Interviewer: A histidine sits on a strand of our target, close to a helix bearing both acidic and greasy side chains. The protein is a type II toxin-antitoxin system HicB family antitoxin from a Poribacteria bacterium, possibly just one domain.

The target sequence is MVAMGYKDYIAHIFYSEEDGCFVGDLVGIRDIVCFHADSLEEIRTVFEETVNDYVLMCEELGRPAQKPVLENQAVAAG

The starting nanobody is DVQLQASGGGSVQAGGSLRLSCVASQNVSIFSSVGWYRQVPGSQRERVALILLITPRYAGSVEGRFTISRDNAKNSIYLQMNNLKPEDSAVYYCRALRRDFYWGQGTQVTVSS

Structure prediction before any mutation:
């Protein structure tokens, strides 16, 4: 499991043996925002695009993008 | 649970076009990736196209010919397939990610020479 940060968002990345790919979830928010990639090389790019798209989609829907709880985001990489 | 219903497959001559549709039940997050995969008997499923949230990505073999799109109001995912080739013949599956991956049943695409 790997943690990554971008624009105040944190993602937890796991490898799914069942699906043969890496899966990521944004943490610390109530919206369920998930992404995936076939390699660790790709996952950083996919993560950053996902964050940018999440914020844009919230603006287009006329609702604020949820912000993660910052105190809970200070988690060491497991 | 997410349930996916794929449709739009059929037979077409090389150079032709098809549009696949995939309708999701409730509870598909608009903030999760969705995609199309295909499988030829005896081979592993391969990724054809996906949308992260807005940004599409494609397998190299279909770049420029296929277009994935999404209509969140209809809980639907589409794959527009243009300039089809015999090697595109496969069973096509839609997939959605909401914590876990959920798969639709396949729809057959057959491209004749």
């Amino acid at each position: 499991m790997v943690a990554m940060g971008y624009k105040d968002y944190i993602a937890h990345i796991f490898y799914s043996e069942e699906d043969g790919c890496f899966v990521g979830d944004l943490v610390g928010i109530r919206d369920i925002v998930c992404f995936h990639a076939d390699s660790l090389e790709e996952i950083r790019t996919v993560f950053e695009e996902t964050v940018n798209d999440y914020v844009l989609m919230c603006e287009e829907l006329g609702r604020p993008a949820q912000k993660p709880v910052l105190e809970n985001q200070a988690v060491a990489a497991g | 649970d997410v349930q996916l219903q794929a449709s739009g497959g059929g037979s077409v001559q090389a150079g032709g076009s098809l549009r696949l549709s995939c309708v999701a039940s409730q509870n598909v997050s608009i903030f999760s990736s969705v995609g199309w995969y295909r499988q030829v008997p005896g081979s592993q499923r391969e990724r054809v196209a996906l949308i992260l949230l807005i940004t599409p990505r494609y397998a190299g073999s279909v770049e420029g010919r296929f277009t994935i799109s999404r209509d969140n109001a209809k809980n639907s995912i589409y794959l527009q397939m243009n300039n089809l080739k015999p090697e595109d013949s496969a069973v096509y599956y839609c997939r959605a990610l909401r914590r876990d991956f959920y798969w639709g049943q396949g729809t057959q695409v057959t491209v004749s020479s």

With residues numbered sequentially along each chain, how do they meet?

Designer: Every structure and binding effect here is a computational prediction, with no experimental measurement behind it. That histidine, target H36, touches binder S33, L50, L97 and F101. In CDR1, binder F31 nestles among target residues including V33, Y54, M57 and L61. CDR2 lies along the helix carrying target D53, and binder R47 and R57 form salt bridges. This design is our first reference, and a candidate that beats the reference replaces it.

Interviewer: Do the binder mutations S29->Y/S33->L/L53->R/I54->Q push affinity up or down?

Designer: Down, by prediction. The candidate has no reliable pose. It removes the hydroxyls of two hydrogen-bonding serines and makes two greasy helix contacts polar, but the blame can't be divided.

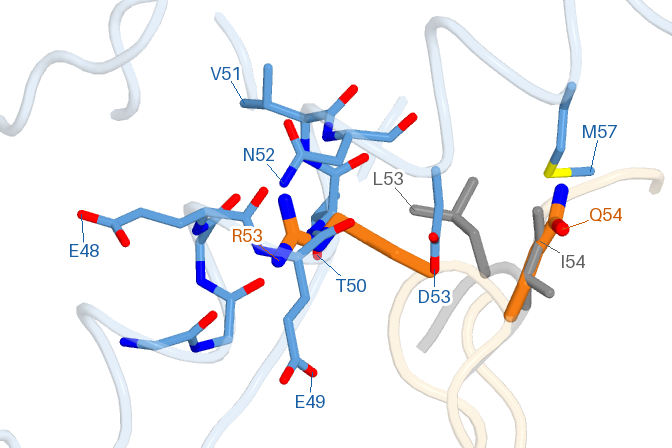
L53->R/I54->Q overlaid on the earlier pose near target T50, D53 and M57, with old side chains gray, new ones orange and target residues blue. Here and below, any dashes link polar atoms that lie close in one sampled model; only those that persist from model to model count as bonds in the text.

Interviewer: Where does S29->A land relative to the reference?

Designer: Above it in predicted binding, so it becomes the reference. This CDR1 position loses its hydrogen bond to the backbone of target I32, but binder S32 now bonds to the backbone of both I32 and C34. Binder I30 leaves target M57, and F31 leaves target D31 and V33. I infer that the loop settles differently, to its net benefit.

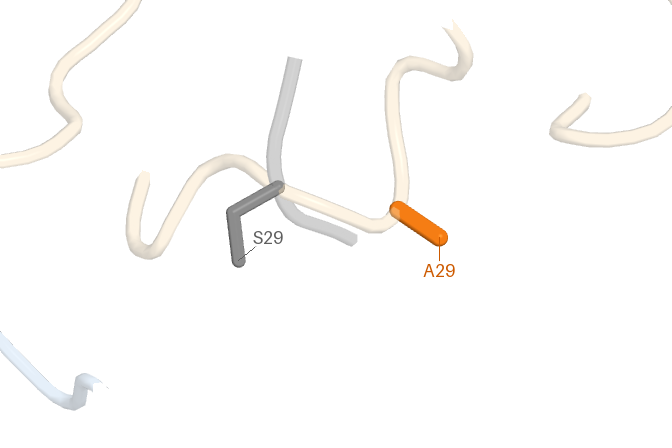
S29->A, with the old binder overlaid on the new pose and no target residue near enough to draw.

Interviewer: Judge S32->G/R57->N: does binding drop?

Designer: Yes, it is predicted to drop, and the pose is uncertain. Glycine removes the side chain beside the target backbone, while asparagine cannot keep the salt bridge to target E49. Either could matter.

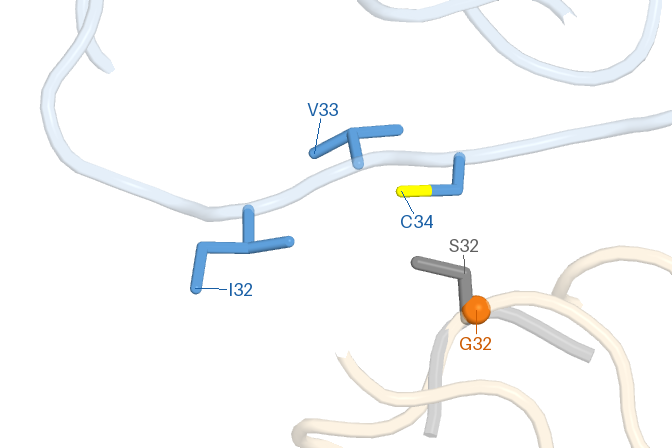
S32->G beside target I32, V33 and C34.

Interviewer: What does L53->S/L97->I do to affinity?

Designer: Lowers it greatly in the model, leaving no trustworthy pose. Binder L53 rests against target D53, Y54 and M57, and CDR3's L97 against target C34 and F35. Serine offers little greasy surface, and isoleucine branches closer to the backbone, so both fits may suffer.

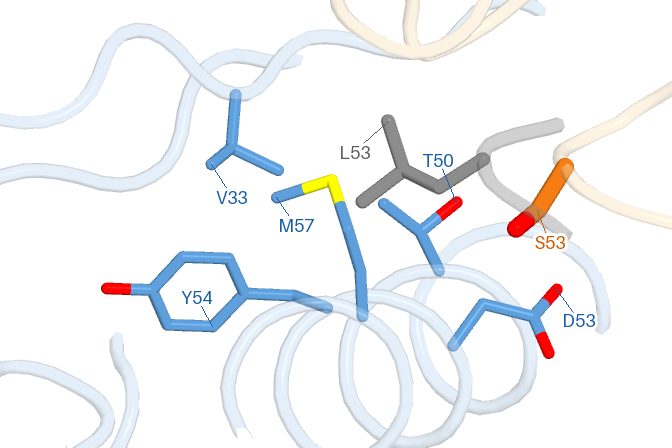
L53->S among target V33, T50, D53, Y54 and M57.

Interviewer: Is L52->E worth synthesizing for tighter binding?

Designer: No, it is expected to bind worse. This CDR2 side chain shifts from target E49 to F35 and V46, and binder Y37 gains a hydrogen bond to target H36. An acid may be uncomfortable against those greasy residues, at least in this version of the loop.

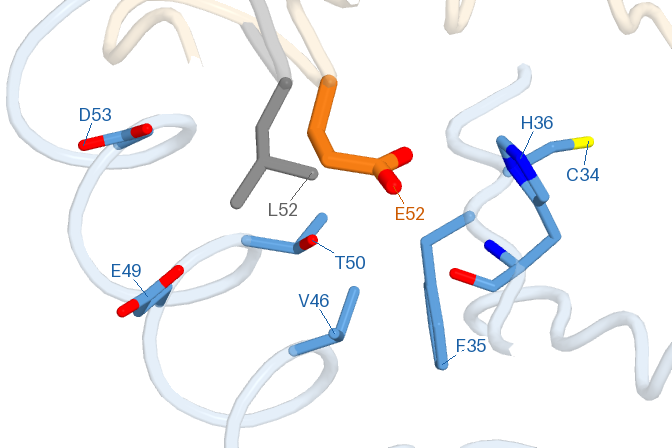
L52->E near target F35, H36, V46 and E49.

Interviewer: Is binding enhanced by I54->L/F101->A?

Designer: No, the computed binding is much diminished, and no dependable pose emerges. Binder I54 lies against target D53, L56 and M57, while F101 covers target D19, C21, V23 and H36. Reshaping one contact and deleting the other's ring could weaken both patches.

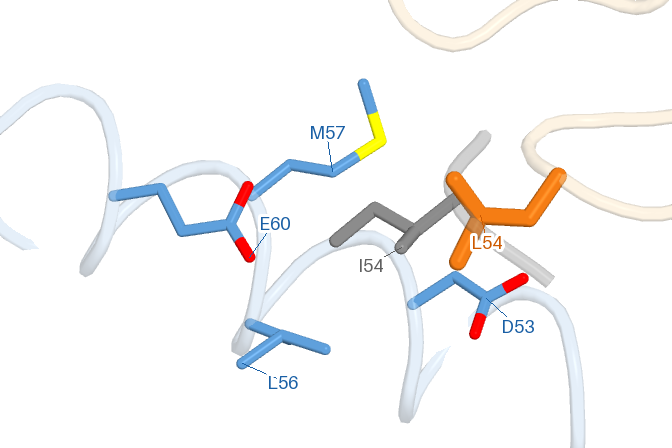
I54->L beside target D53, L56, M57 and E60.

Interviewer: Would you expect I30->S to move affinity up or down?

Designer: Down, the prediction says. Neither side chain holds a lasting target contact, so there is no direct explanation. Elsewhere, binder R47 loses its salt bridge to target E42, and binder I54 its backbone hydrogen bond to target D53.

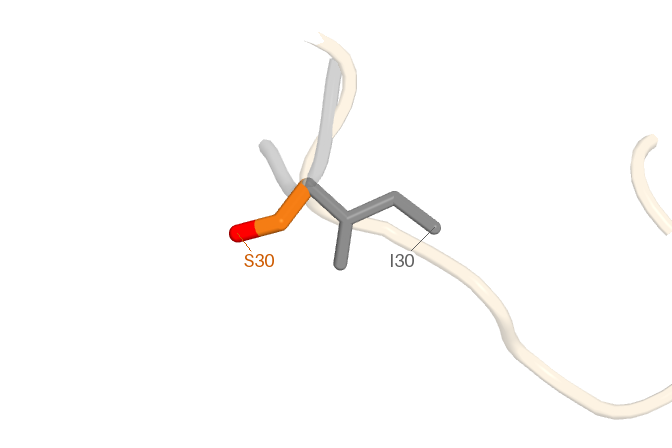
I30->S, with no target residue within drawing range.

Interviewer: Where does L53->R/I54->Y/T55->S/F101->Y land?

Designer: Far below the reference in predicted binding, with the pose unresolved. Three neighbors facing the target helix change together, including T55, which hydrogen-bonds to target D53. The ring over target V23 also gains a hydroxyl. No single cause can be picked out.

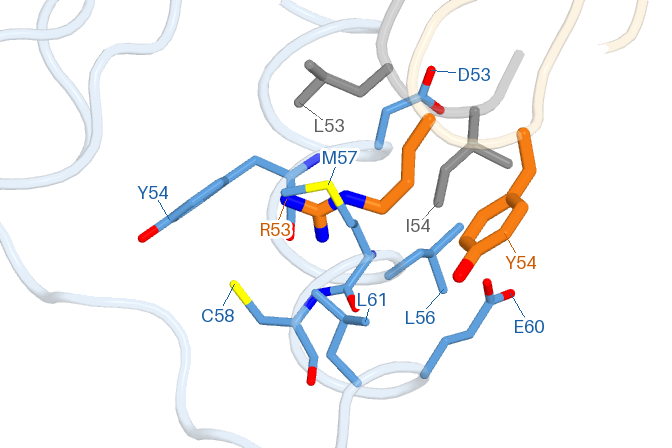
L53->R/I54->Y overlaid on the earlier pose beside target D53, Y54, L56 and M57.

Interviewer: Does binding drop with I30->S/L52->E/L53->I/P56->K?

Designer: No, predicted binding climbs, and this becomes the reference. Binder I53 keeps leucine's contacts with target D53, Y54 and M57, though not its backbone hydrogen bond. Binder S30 and K56 make no persistent contact, and E52 sits near the like charges of target E49 and D53, so the contacts don't explain the gain. I30->S and L52->E each lose alone, which suggests their effects depend on context. Perhaps lysine offsets the acid, or replacing proline relaxes CDR2, but neither idea is tested separately.

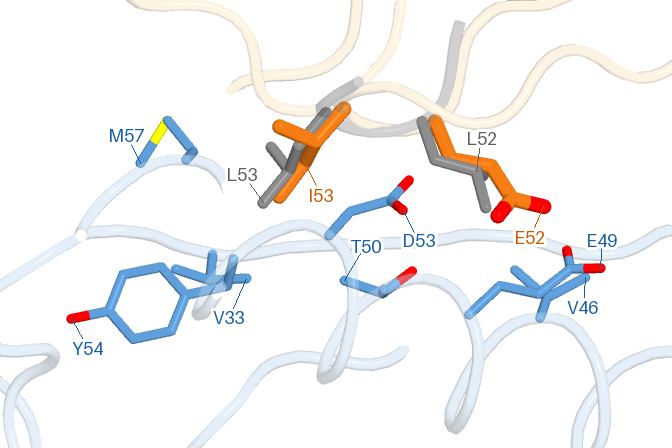
L53->I/L52->E near target E49, D53, Y54 and M57.

Interviewer: What do I53->L/I54->L/T55->N/R99->F do to affinity?

Designer: They lower it sharply in the prediction, and the binder finds no convincing placement. Three beta-branched residues facing the target helix are replaced, which may alter CDR2's shape. Binder R99, which touches target I32, changes too, so the cause stays open.

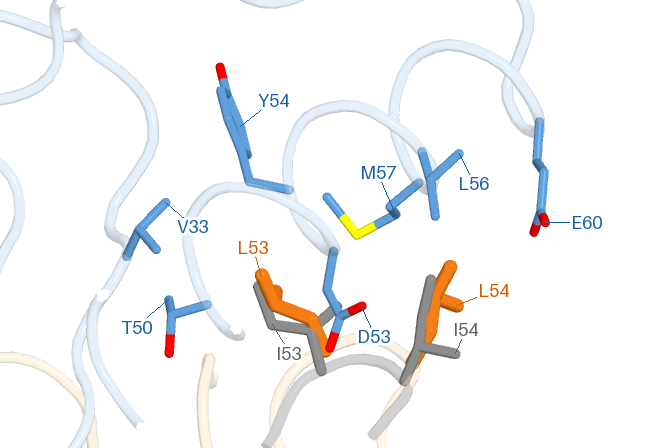
I53->L/I54->L against target D53, Y54, L56 and M57.

Interviewer: Is S32->R/E52->Y/I53->V/L97->R worth making?

Designer: No, it is expected to bind far worse, and its pose is unreliable. Long, charged arginines replace a small serine and a greasy leucine beside target C34, which might crowd the strand. The two CDR2 mutations could contribute as well.

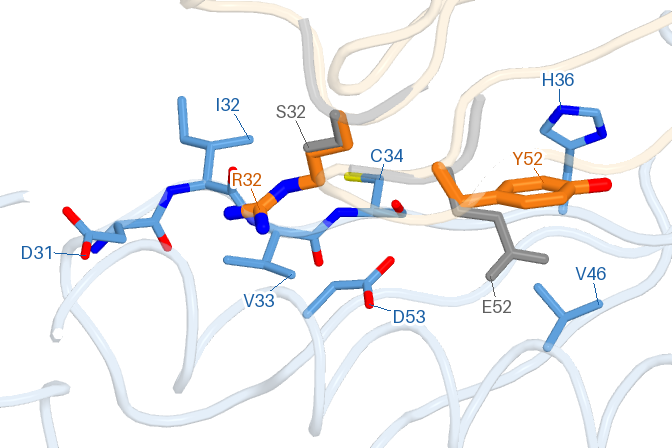
E52->Y/S32->R overlaid on the earlier pose near target I32, C34, H36 and D53.

Interviewer: Does I54->R enhance binding?

Designer: No, modelled binding is greatly diminished. Arginine gains a salt bridge to target E60 but gives up target L56 and M57, along with the backbone hydrogen bond to D53. Binder I53 also loses target Y54, while E52 turns toward target F35 and H36. An exposed charge pair apparently cannot repay the lost hydrophobic fit.

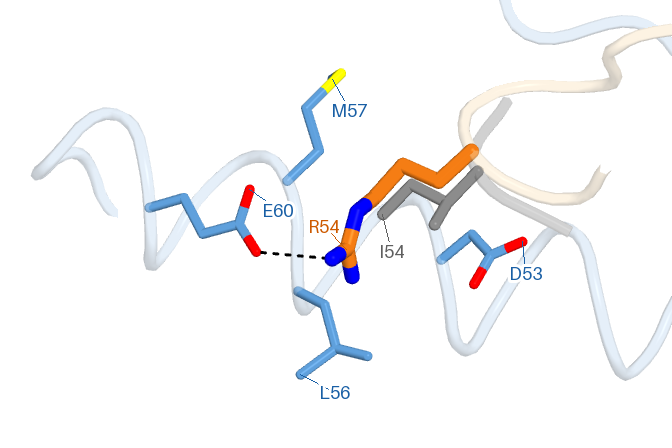
I54->R near target D53, L56, M57 and E60.

Interviewer: And F101->K, up or down?

Designer: Far down, as computed. Lysine forms salt bridges with target E18 and D19 but abandons C21, V23 and H36, and binder S32 loses its bond to target I32. Binder E52 again turns toward target H36. I infer that covering the strand surface matters more than matching nearby acids.

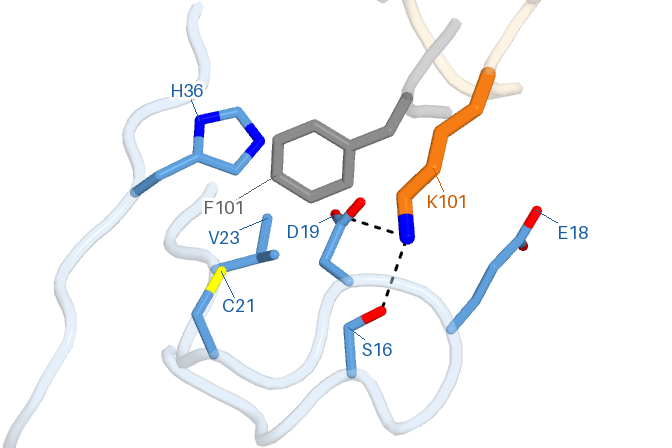
F101->K among target E18, D19, C21, V23 and H36.

Interviewer: Where does L97->V land against the reference?

Designer: Far below it, by prediction. Leucine sits against target C34, F35 and H36, whereas valine only grazes C34 and H36. It is still greasy, but one carbon shorter, and seems to lack the reach.

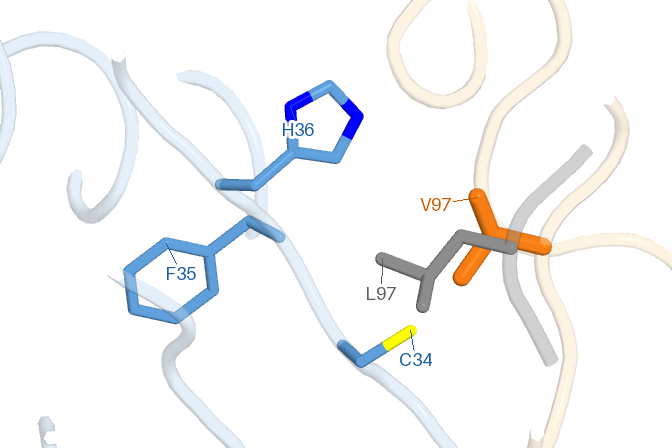
L97->V beside target C34, F35 and H36.

Interviewer: Judge I54->V/R99->M: does binding drop?

Designer: Yes, the model has it dropping. Valine keeps target D53 and L56 but no longer reaches M57, while methionine touches target I32 as arginine does. The missing M57 contact is a plausible cause, though the mutations aren't separated.

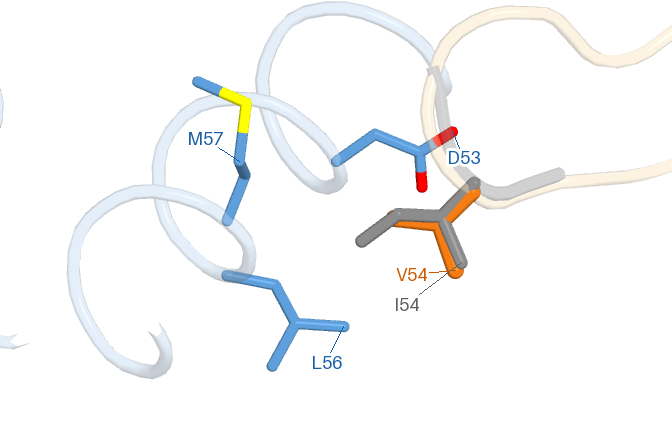
I54->V beside target D53, L56 and M57.

Interviewer: What does T55->K do to affinity?

Designer: Lowers it, according to the prediction. Lysine keeps the backbone hydrogen bond to target D53 but loses the one from threonine's side chain, and it touches target E49 without a salt bridge. A short, well-placed hydroxyl appears to suit this acid better.

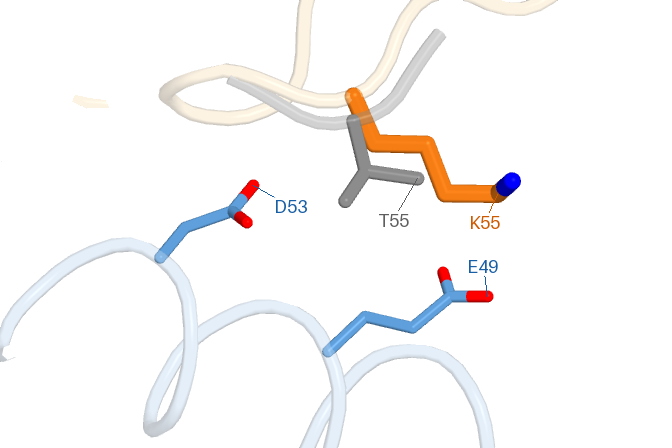
T55->K near target E49 and D53.

Interviewer: Is S32->I/I53->M/T55->V/R95->M worth synthesizing?

Designer: No, predicted binding is far worse, with no credible pose. Three side chains that hydrogen-bond to the target, at its backbone, D53 and H36, become nonpolar, and a helix contact changes shape. Stranded polar partners may be the cost.

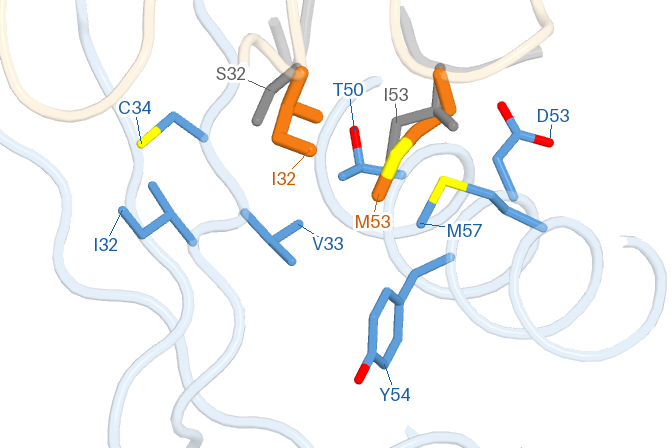
I53->M/S32->I near target I32, C34, D53 and M57.

Interviewer: Is binding enhanced by A29->S/S32->N?

Designer: Yes, it is predicted to be enhanced, and this is the new reference. Binder N32 keeps the hydrogen bond to the backbone of target I32 but lets go of V33 and C34. The restored S29 has no stable contact. Meanwhile binder S30 meets target M57, and F31 regains target D31 and V33. CDR1 may seat its ring better, though neither mutation alone can claim that.

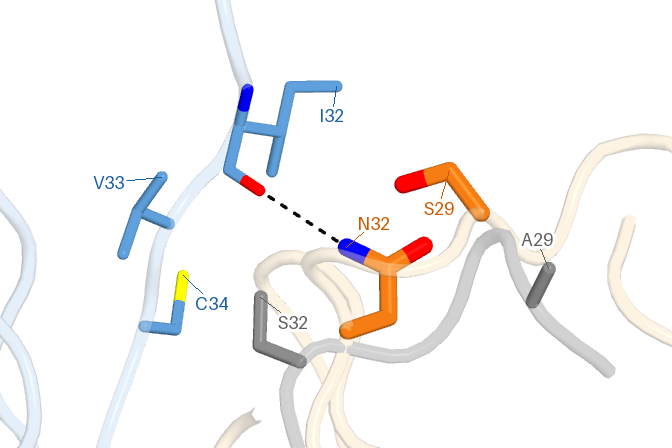
S32->N/A29->S beside target I32, V33 and C34.

Interviewer: Does V28->I/S30->R/E52->G/I53->L push affinity up or down?

Designer: Steeply down, in the model. Binder positions 30 and 53 both lose target M57, glycine loses target E49, and position 28 stays out of contact. Uncovering M57 may hurt, but leucine at 53 does reach it in earlier designs, so the combination probably matters.

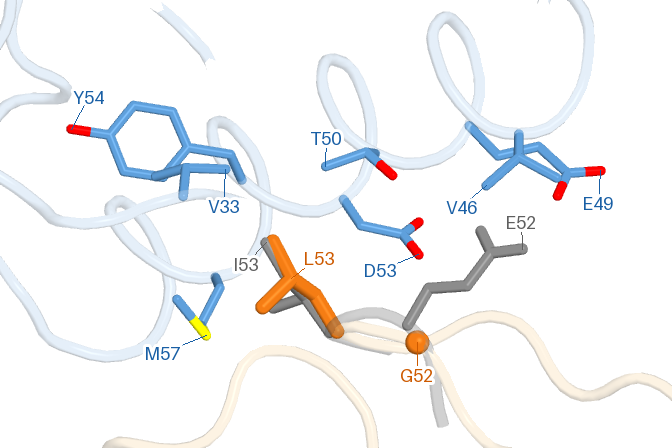
I53->L/E52->G near target E49, D53, Y54 and M57.

Interviewer: Which design comes out best overall?

Designer: The one carrying I30->S/S32->N/L52->E/L53->I/P56->K relative to the start, with position 29 back to serine. Its predicted binding is far better than the starting design's, and its modelled interface is confident.

Its sequence is DVQLQASGGGSVQAGGSLRLSCVASQNVSSFNSVGWYRQVPGSQRERVALIEIITKRYAGSVEGRFTISRDNAKNSIYLQMNNLKPEDSAVYYCRALRRDFYWGQGTQVTVSS

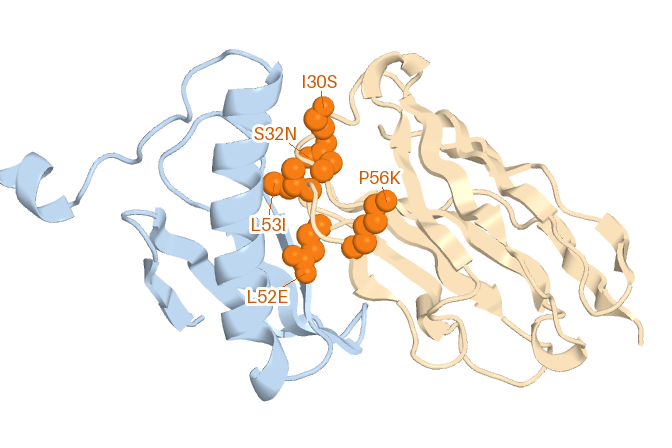
The whole final complex, with the target pale blue, the binder pale orange and side chains that differ from the start as orange spheres.

Interviewer: So what does this target want from a binder?

Designer: The predictions favor well-fitted hydrophobic side chains on two patches. On the strands around target H36, that means leucine's reach at binder 97 and a phenylalanine at 101. On the helix around target M57, it means isoleucine at 54 and isoleucine or leucine at 53, depending on the surrounding sequence. Binder F31 also makes broad contact there, although no mutation tests it.

Polar contacts complete the fit: threonine at binder 55 for target D53, and serine or asparagine at 32 for the target backbone. In the final model, binder R47 and R57 pair with the acids E42 and E49 of the target, and binder R95 hydrogen-bonds to target H36.

The predictions argue against shortening the greasy side chains, or trading them or T55 for positive charges, however acidic the nearby surface looks. They support serine at 30 and glutamate at 52 only in combination with other changes.